# Side-chain replacements in a minibinder against archaeal prefoldin subunit alpha

The binder covered a surface of archaeal prefoldin subunit alpha where two strands and their connecting loop lie beside a helix. Valine and isoleucine side chains form a hydrophobic patch there, bordered by lysines and aspartates. All structures and binding effects described here are computed predictions, and none was measured experimentally.

Target sequence: MDQEKVMEYQMIEKQIQQLSQTLQSIESNAEEINKIIKSLDDFKNLKKGDKILVPVANGIFAEATLENVDKLKVNVGNHIVVDKNVEGAKKIIEVQLKDLEQYKEETVQYYEQMYEKIQELQHDLMKKEAGSKKEN

Starting binder, 85 residues: SPELESIKIDISGYSPAVQELLRQFMDRVRLLARGSTGEGDEEDFRKVIEAARDALAKHLPGGELDEAVAAMRKFAAEMLAVIRQ

Modelled complex:
């Protein structure tokens, strides 16, 4: 009985650690998505013929000339590319951010439930130890 | 967007690999529908259907592939109808 509760405590502890790592990943992804939204807003200031820098590798850029500012290529998964203007691309990205924010809320709620369970188990285990010592 | 999430393909009769491909297809069309500006949806859905068809062809013989493609086209048409309301 005590051994089962100790094992349950350890399992929940590991689950809380995994949820914490998931929340860190969610926050990192949200930061990247917000940077994309800001970049799309900045893109509105560009015109056909403007020179831009495109990344080739870590810290190395090539100069390119913007050919089309009215049609962006948007990857919607597994290299499937659709054409969108800036507003359409931004709307797709905002849907993804909304989904990530919902996932964050669900993950926080589950984290809080697990934290309540571990506090209850810790309290129960300390009560049992105190009772066993008193009866000796 | 509850209406968009309720439209589904019945994938229970397919292998796990095919089920995953069809799930990915539905997710991509839903993303495009939720992010629609009202322009280009038919072309966008066609591109997603074509990519999914090419992936499914590696797992499904011709007749089953044709059935899956028909189901995908029906799914996209239903999604388009919801967007246009």
């Amino acid at each position: 009985m005590d051994q089962e509760k100790v094992m349950e405590y350890q399992m929940i502890e590991k689950q809380i650690q995994q949820l914490s790592q998931t929340l860190q990943s969610i926050e990192s992804n949200a930061e990247e998505i917000n940077k994309i939204i800001k970049s799309l807003d900045d893109f509105k200031n560009l015109k056909k013929g403007d020179k831009i820098l495109v990344p080739v590798a870590n810290g190395i850029f090539a100069e390119a000339t913007l050919e089309n500012v009215d049609k962006l290529k948007v990857n919607v998964g597994n290299h499937i590319v659709v054409d969108k203007n800036v507003e359409g691309a931004k709307k797709i990205i905002e849907v993804q951010l909304k989904d990530l924010e919902q996932y964050k809320e669900e993950t926080v709620q589950y984290y809080e439930q697990m934290y309540e369970k571990i506090q209850e188990l810790q309290h129960d285990l300390m009560k049992k130890e105190a009772g066993s010592k008193k009866e000796n | 967007s509850p209406e968009l999430e309720s439209i589904k393909i019945d994938i229970s009769g397919y292998s796990p690999a095919v089920q995953e491909l069809l799930r990915q297809f539905m997710d991509r069309v839903r993303l495009l529908a939720r992010g629609s500006t009202g322009e280009g949806d038919e072309e966008d859905f066609r591109k997603v259907i074509e990519a999914a068809r090419d992936a499914l062809a590696k797992h499904l013989p011709g007749g089953e592939l044709d059935e899956a493609v028909a189901a995908m086209r029906k799914f996209a048409a239903e999604m388009l109808a919801v967007i246009r309301q």

The starting design engaged the target mainly through its helices 2 and 3. Each variant was made from the best design so far, called the reference, and compared with it. All replacements were in the binder.

## 1. R34Q

R34, in binder helix 2, lay against target V95 and formed a salt bridge with target D99. R34Q gave a worse predicted binder and was not kept.

Glutamine still touched V95, but the bridge to D99 was gone, as was another between binder K47 and target D83. A neutral amide probably could not replace the attraction between arginine and aspartate.

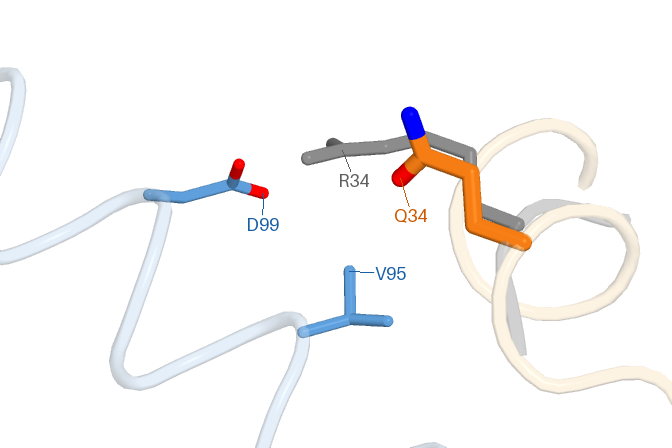
R34Q near target V95 and D99, with the old side chain in gray, the new one in orange and target residues in blue. The close-ups each come from a single predicted structure, whose polar contacts are dashed; the text follows the consensus of the predictions, so the two can differ.

## 2. L32M

L32, in helix 2, rested on V82 in a target strand. Compared with the reference, L32M produced far looser predicted binding.

The variant could not be placed reliably on the target. Methionine is hydrophobic but longer and more flexible than leucine, which suggested that shape mattered here as well as hydrophobicity.

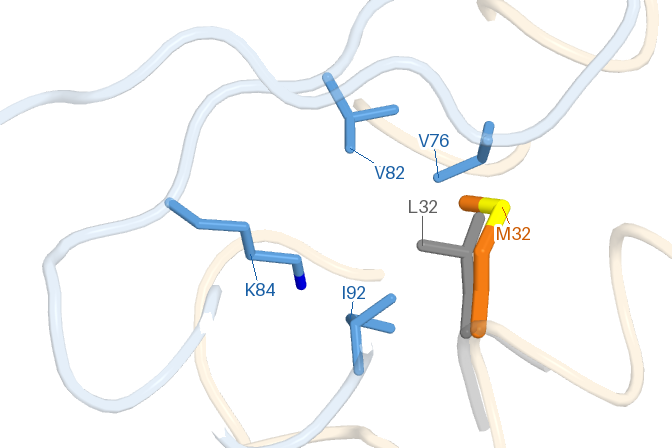
L32M with target V76, V82, K84 and I92.

## 3. L31V+R34M+A51H

In helix 2, L31 touched target I92 and V95, and R34 met target V95 and D99. A51, in helix 3, lay against target I80. Together the replacements weakened predicted binding.

V31 only grazed I92, and M34 kept V95 without the salt bridge. H51 contacted target N78 and I80 and hydrogen-bonded to the N78 backbone. Binder K47 traded its bridge to target D83 for a hydrogen bond to the backbone of target V81. Lost packing and charge pairing probably outweighed the gains, although no replacement was isolated.

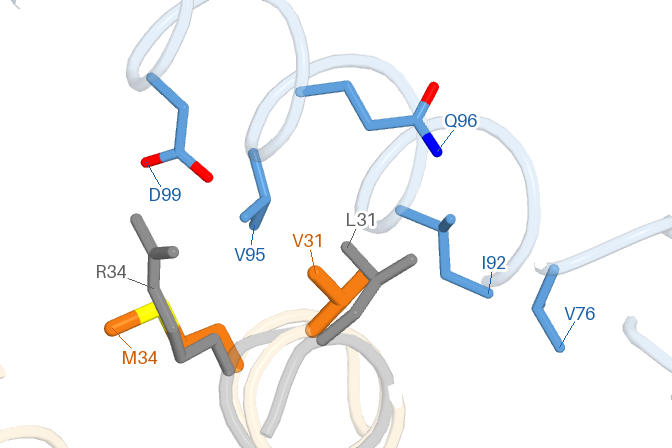
L31V and R34M with target V76, I92, V95, Q96 and D99.

## 4. R28Q+R34H+D44F

R28, in helix 2, lay across target G77, N78 and I80, while R34 paired with target D99. D44, in helix 3, touched target V82 and paired with target K84. The variant's predicted affinity sank far below that of the reference.

No dependable bound structure emerged. Removing the binder's side of both salt bridges was a plausible cause, but the individual effects could not be separated.

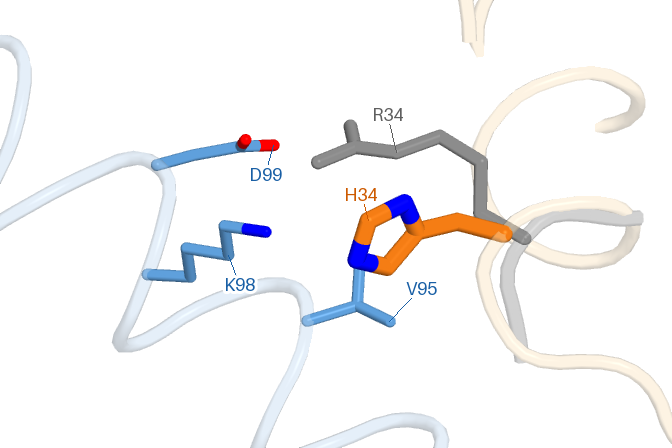
R34H with target V95, K98 and D99, the variant superimposed on the reference pose.

## 5. I9V+G35A+A77G

G35, in helix 2, made only glancing contact with target G88, K91, I92 and V95. Binder I9, in a loop, and binder A77, in helix 4, had no consistent target contact. The combination was affinity-enhancing in the modelled complex, and this variant became the reference.

A35 settled against K91 and I92, while the other two positions remained out of contact. Binder V48 gained target I80, and binder R28 exchanged its I80 contact for a hydrogen bond to the backbone of target V76. The added methyl group may have filled a small gap and steadied the helix, but G35A was not tested alone.

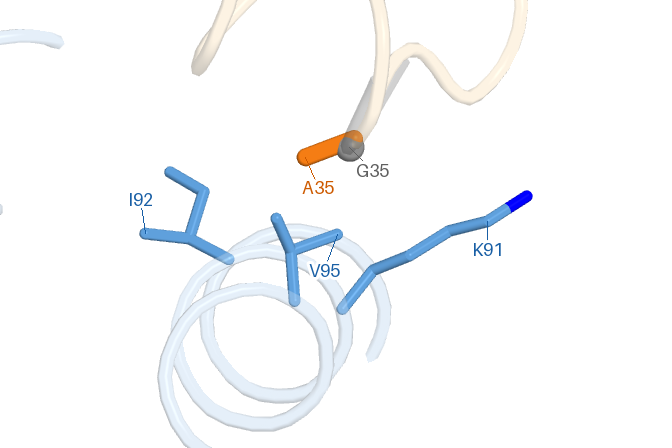
G35A with target K91, I92 and V95.

## 6. R34D

In the new reference, R34 still touched target V95 and paired with target D99. The prediction for R34D was a worse binder.

Aspartate kept the V95 contact but lost the salt bridge, and binder K47 gained a hydrogen bond to the backbone of target V81. Reversing the charge probably removed an attraction to D99 and may have added repulsion.

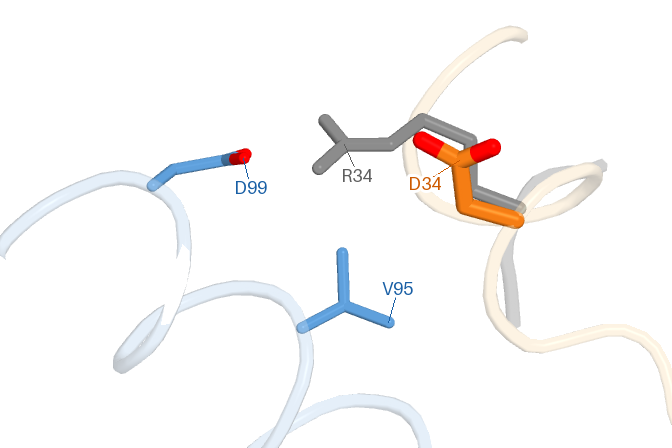
R34D with target V95 and D99.

## 7. L31H+D44P+K47R

L31 contacted target I92 and V95, while D44 and K47, both in helix 3, paired with target K84 and D83, respectively. Relative to the reference, the variant produced much looser computed binding.

Its position on the target was uncertain. Histidine brought polarity to a hydrophobic contact, and proline removed a charge and could have distorted helix 3. K47R preserved the positive charge, but its own effect was unknown.

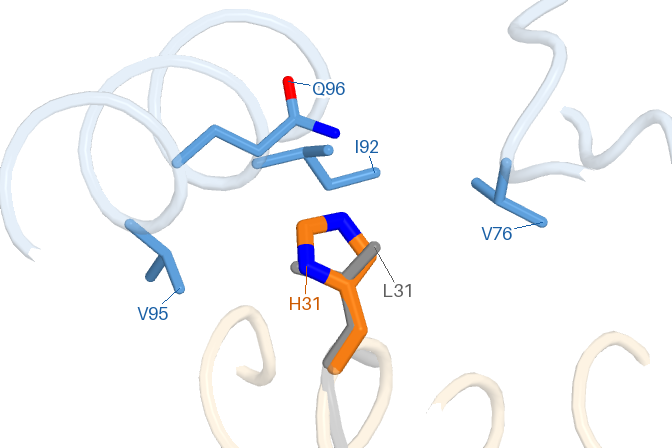
L31H with target V76, I92, V95 and Q96, the variant superimposed on the reference pose.

## 8. R34W

Tryptophan replaced the arginine that met target V95 and D99. R34W weakened modelled binding.

W34 lay against target K91 and hydrogen-bonded to it through its own backbone. The backbones of binder L32 and A35 bonded to target K84, and binder R28 gained packing against target V76, while binder Q24 lost a hydrogen bond to target N78. The new contacts apparently did not make up for those lost, including the D99 bridge.

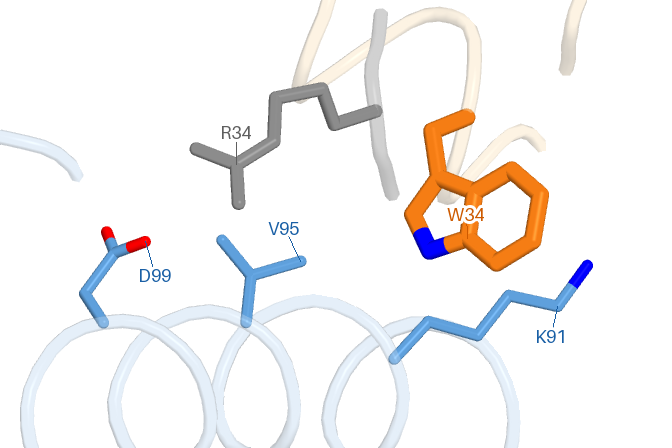
R34W with target K91, V95 and D99.

## 9. R34F

Phenylalanine, a smaller aromatic residue, replaced the same arginine beside target V95 and D99. The variant's expected affinity fell below that of the reference.

F34 touched V95 but could not form the salt bridge. Binder Q24 and R28 lost contacts with target N78 and G77, respectively, and binder K47 bonded to the backbone of target V81. Polar, acidic and aromatic replacements had now all fared worse, pointing to the positive charge as arginine's likely advantage.

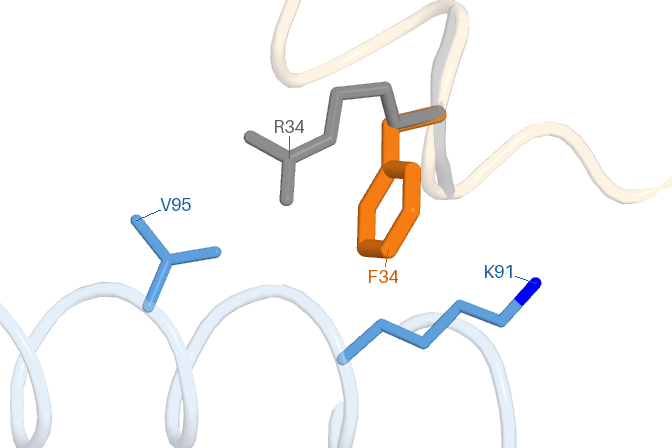
R34F with target K91 and V95, the reference binder superimposed on the variant's pose.

## 10. V29A

V29, in helix 2, made no sustained contact with the target. V29A was predicted to be an affinity-enhancing change and was carried into the reference.

A29 made no sustained contact either, but other residues shifted. Binder R28 moved from target G77 to N78 and I80, and binder K47 bonded to the backbone of target V81. Binder Q24 lost target N78, and binder L31 lost target I92. A smaller side chain may have let the helices settle differently, though these mixed changes did not clearly explain the gain.

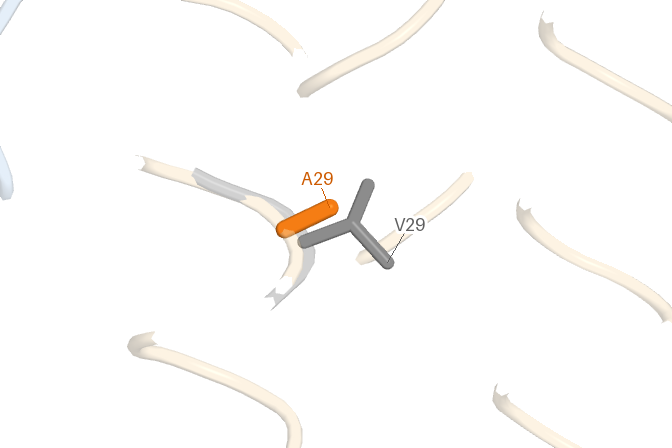
V29A, with no target residue close enough to be drawn.

## 11. L31Y+A35V+V48H

L31 now lay against target V95 and Q96, A35 against target K91 and I92, and V48, in helix 3, against target I80. The computed result was a far worse binder.

No reliable complex was obtained. Every replacement added bulk at a packing contact, so crowding was a likely cause, though it could not be assigned to one position.

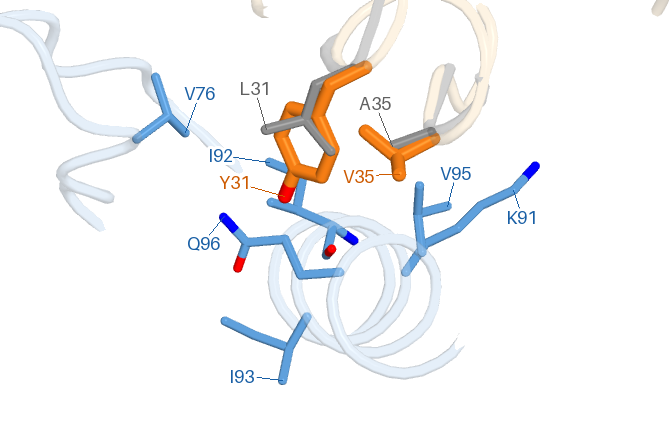
L31Y and A35V with target V76, K91, I92, V95 and Q96, the variant superimposed on the reference pose.

## 12. V48I

Isoleucine added one carbon to V48, which rested on target I80. Compared with the reference, V48I produced looser predicted binding.

I48 only brushed target V76 and I80. Binder K47 lost its contacts with target V81 and V82, although binder L31 regained target I92. The longer side chain may have nudged helix 3 away from the target strand.

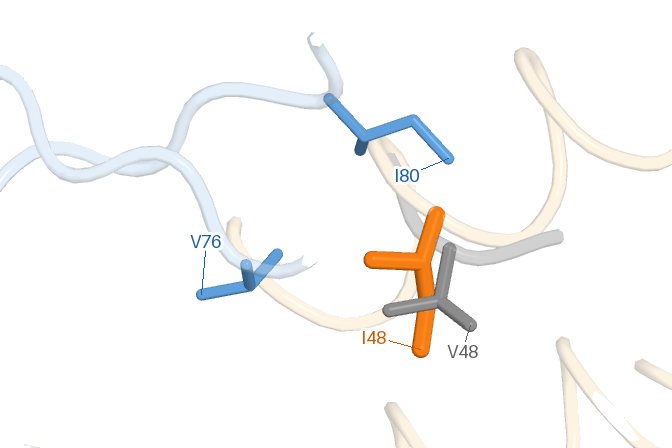
V48I with target V76 and I80.

## 13. L32I+A35Y+V48Y

L32 touched target V82, A35 touched target K91 and I92, and V48 touched target I80. The combined replacements greatly weakened predicted binding.

The bound arrangement was too uncertain to read contacts from. The tyrosines probably needed more room than was available, and isoleucine moved the branch point at position 32. Any of these could have contributed.

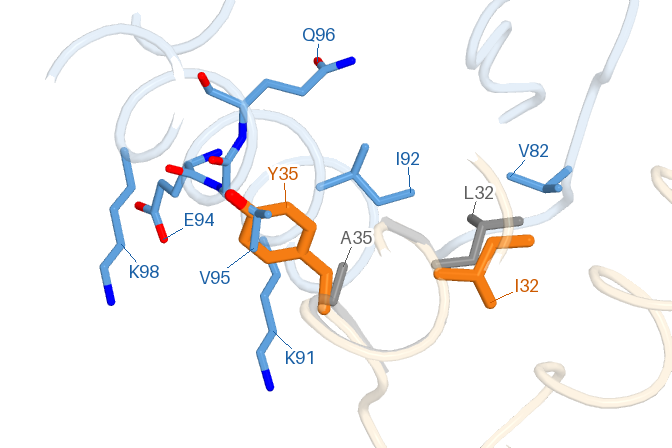
A35Y and L32I with target residues including V82, K91, I92 and V95, the variant superimposed on the reference pose.

## 14. D54A

D54, in helix 3, had no persistent target contact. The D54A variant's predicted affinity rose above that of the reference, and it became the new reference.

A54 also stayed out of contact, but binder Q24 recovered its hydrogen bond to target N78, and binder F25 came to lie against target N78 and I80. Alanine favors helices more than aspartate does and carries no charge, so it may have helped indirectly to seat the binder against the target loop.

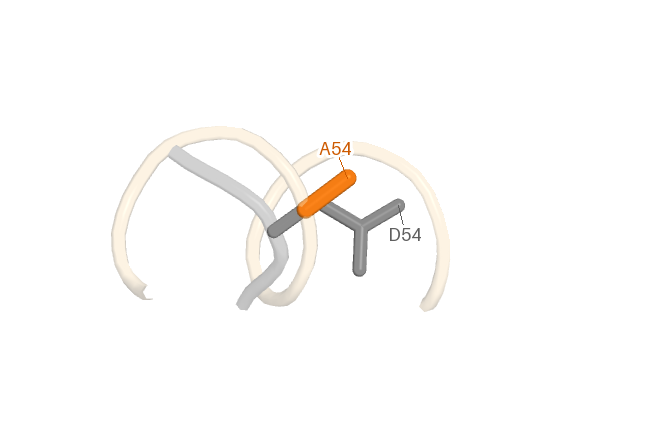
D54A, with no target residue near enough to be shown.

## 15. A35M

The methyl group of A35 sat against K91 and I92 on the target helix. In the modelled complex, A35M was a strongly affinity-reducing change.

The variant had no well-defined bound position. Because this was a single replacement that stayed hydrophobic, it suggested that the space at position 35 was too small for a long side chain.

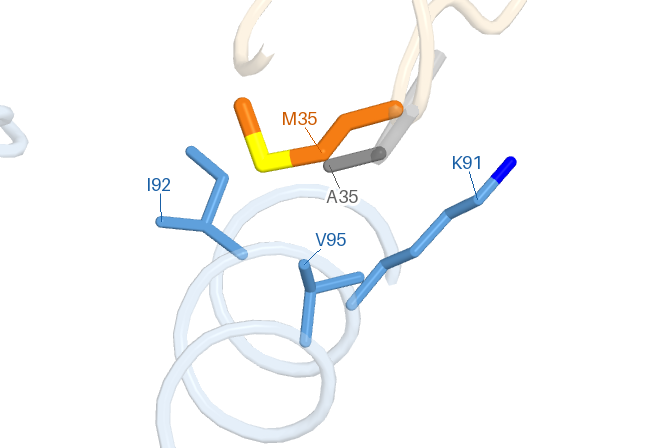
A35M with target K91, I92 and V95.

## 16. L32Y

In this reference, L32 contacted both V76 and V82 of the target. L32Y gave a much worse predicted binder.

Y32 kept both contacts and also reached target I80 and I92, so the contacts alone did not explain the loss. The ring may have fitted poorly, or its hydroxyl may have been costly to bury among hydrophobic side chains. As with methionine, a departure from leucine's shape appeared unfavorable.

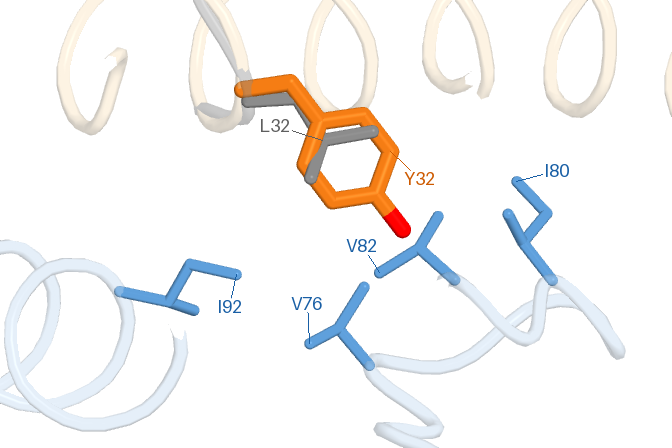
L32Y with target V76, I80, V82 and I92.

## 17. A51L

A51 lay against target I80, next to the target loop. Relative to the reference, A51L produced looser computed binding.

L51 still touched I80, and binder R28 gained target G77. However, binder Q24 lost its bond to target N78, and binder F25 lost target N78 and I80. The extra bulk probably displaced these contacts, which had appeared with D54A.

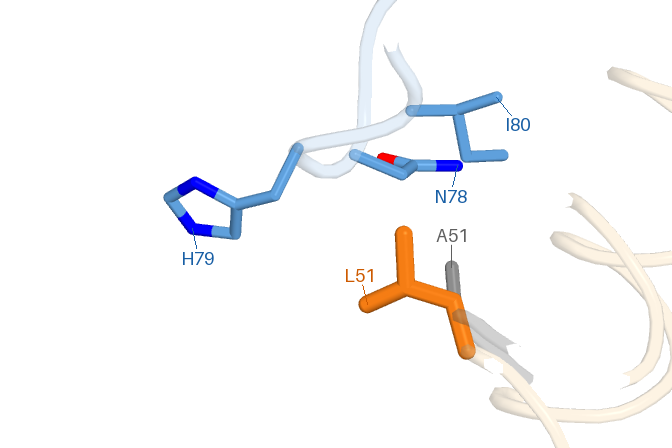
A51L with target N78, H79 and I80.

## 18. A35D

Aspartate replaced the alanine that touched target K91 and I92. A35D sharply weakened predicted binding.

No trustworthy placement was found. Although K91 offered a possible charge partner, a carboxylate was probably too large and too polar for the space beside I92, consistent with the size limit suggested by A35M.

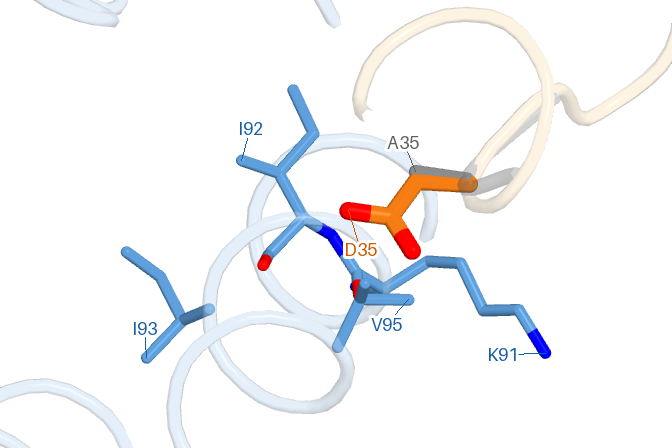
A35D with target K91, I92, I93 and V95, the variant superimposed on the reference pose.

## 19. T37F

T37, in the loop after binder helix 2, only skimmed target G88. The T37F variant's expected affinity dropped far below that of the reference.

F37 lay against target E87 and G88, an added contact that did not account for the loss. An aromatic ring beside a charged glutamate may have gained little while disturbing the binder loop.

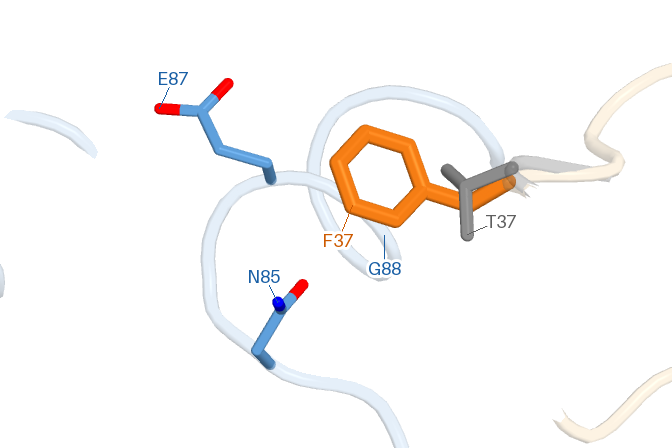
T37F with target N85, E87 and G88.

## The resulting design

The best design was variant 14, which carried I9V+V29A+G35A+D54A+A77G. It was predicted to bind far better than the starting design, and its interface was modelled with confidence.

Final binder: SPELESIKVDISGYSPAVQELLRQFMDRARLLARASTGEGDEEDFRKVIEAARAALAKHLPGGELDEAVAAMRKFAGEMLAVIRQ

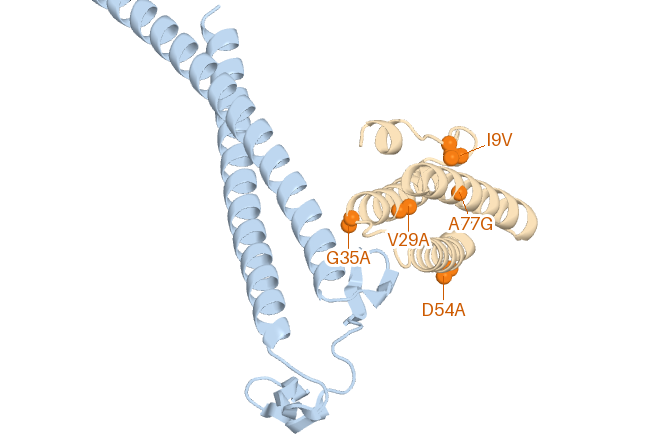
The whole final complex, with the target in pale blue, the binder in pale orange and side chains that differ from the start as orange spheres.

## What this target wants from a binder

The predictions favored closely fitted aliphatic side chains over the hydrophobic patch. In binder helix 2, these were L31 against target V95 and Q96, L32 against target V76 and V82, and a small A35 against target K91 and I92. In helix 3, V48 and A51 both met target I80.

Around this patch, the favored design had complementary charges. Binder R34 paired with target D99 and outperformed every single replacement tried there. Binder D44 and K47 paired with target K84 and D83, although these two were altered only in combinations. Binder Q24, F25 and R28 held the target loop around N78 through hydrogen bonding and packing. Alanine was also favored at binder positions 29 and 54, neither of which made steady target contact.

The predictions argued against removing the positive charge at binder position 34, reshaping the leucine at 32, going larger than alanine at 35 or 51 or than valine at 48, and placing phenylalanine at 37. Bulkier side chains sometimes touched more of the target, but predicted binding was best with compact packing and intact salt bridges.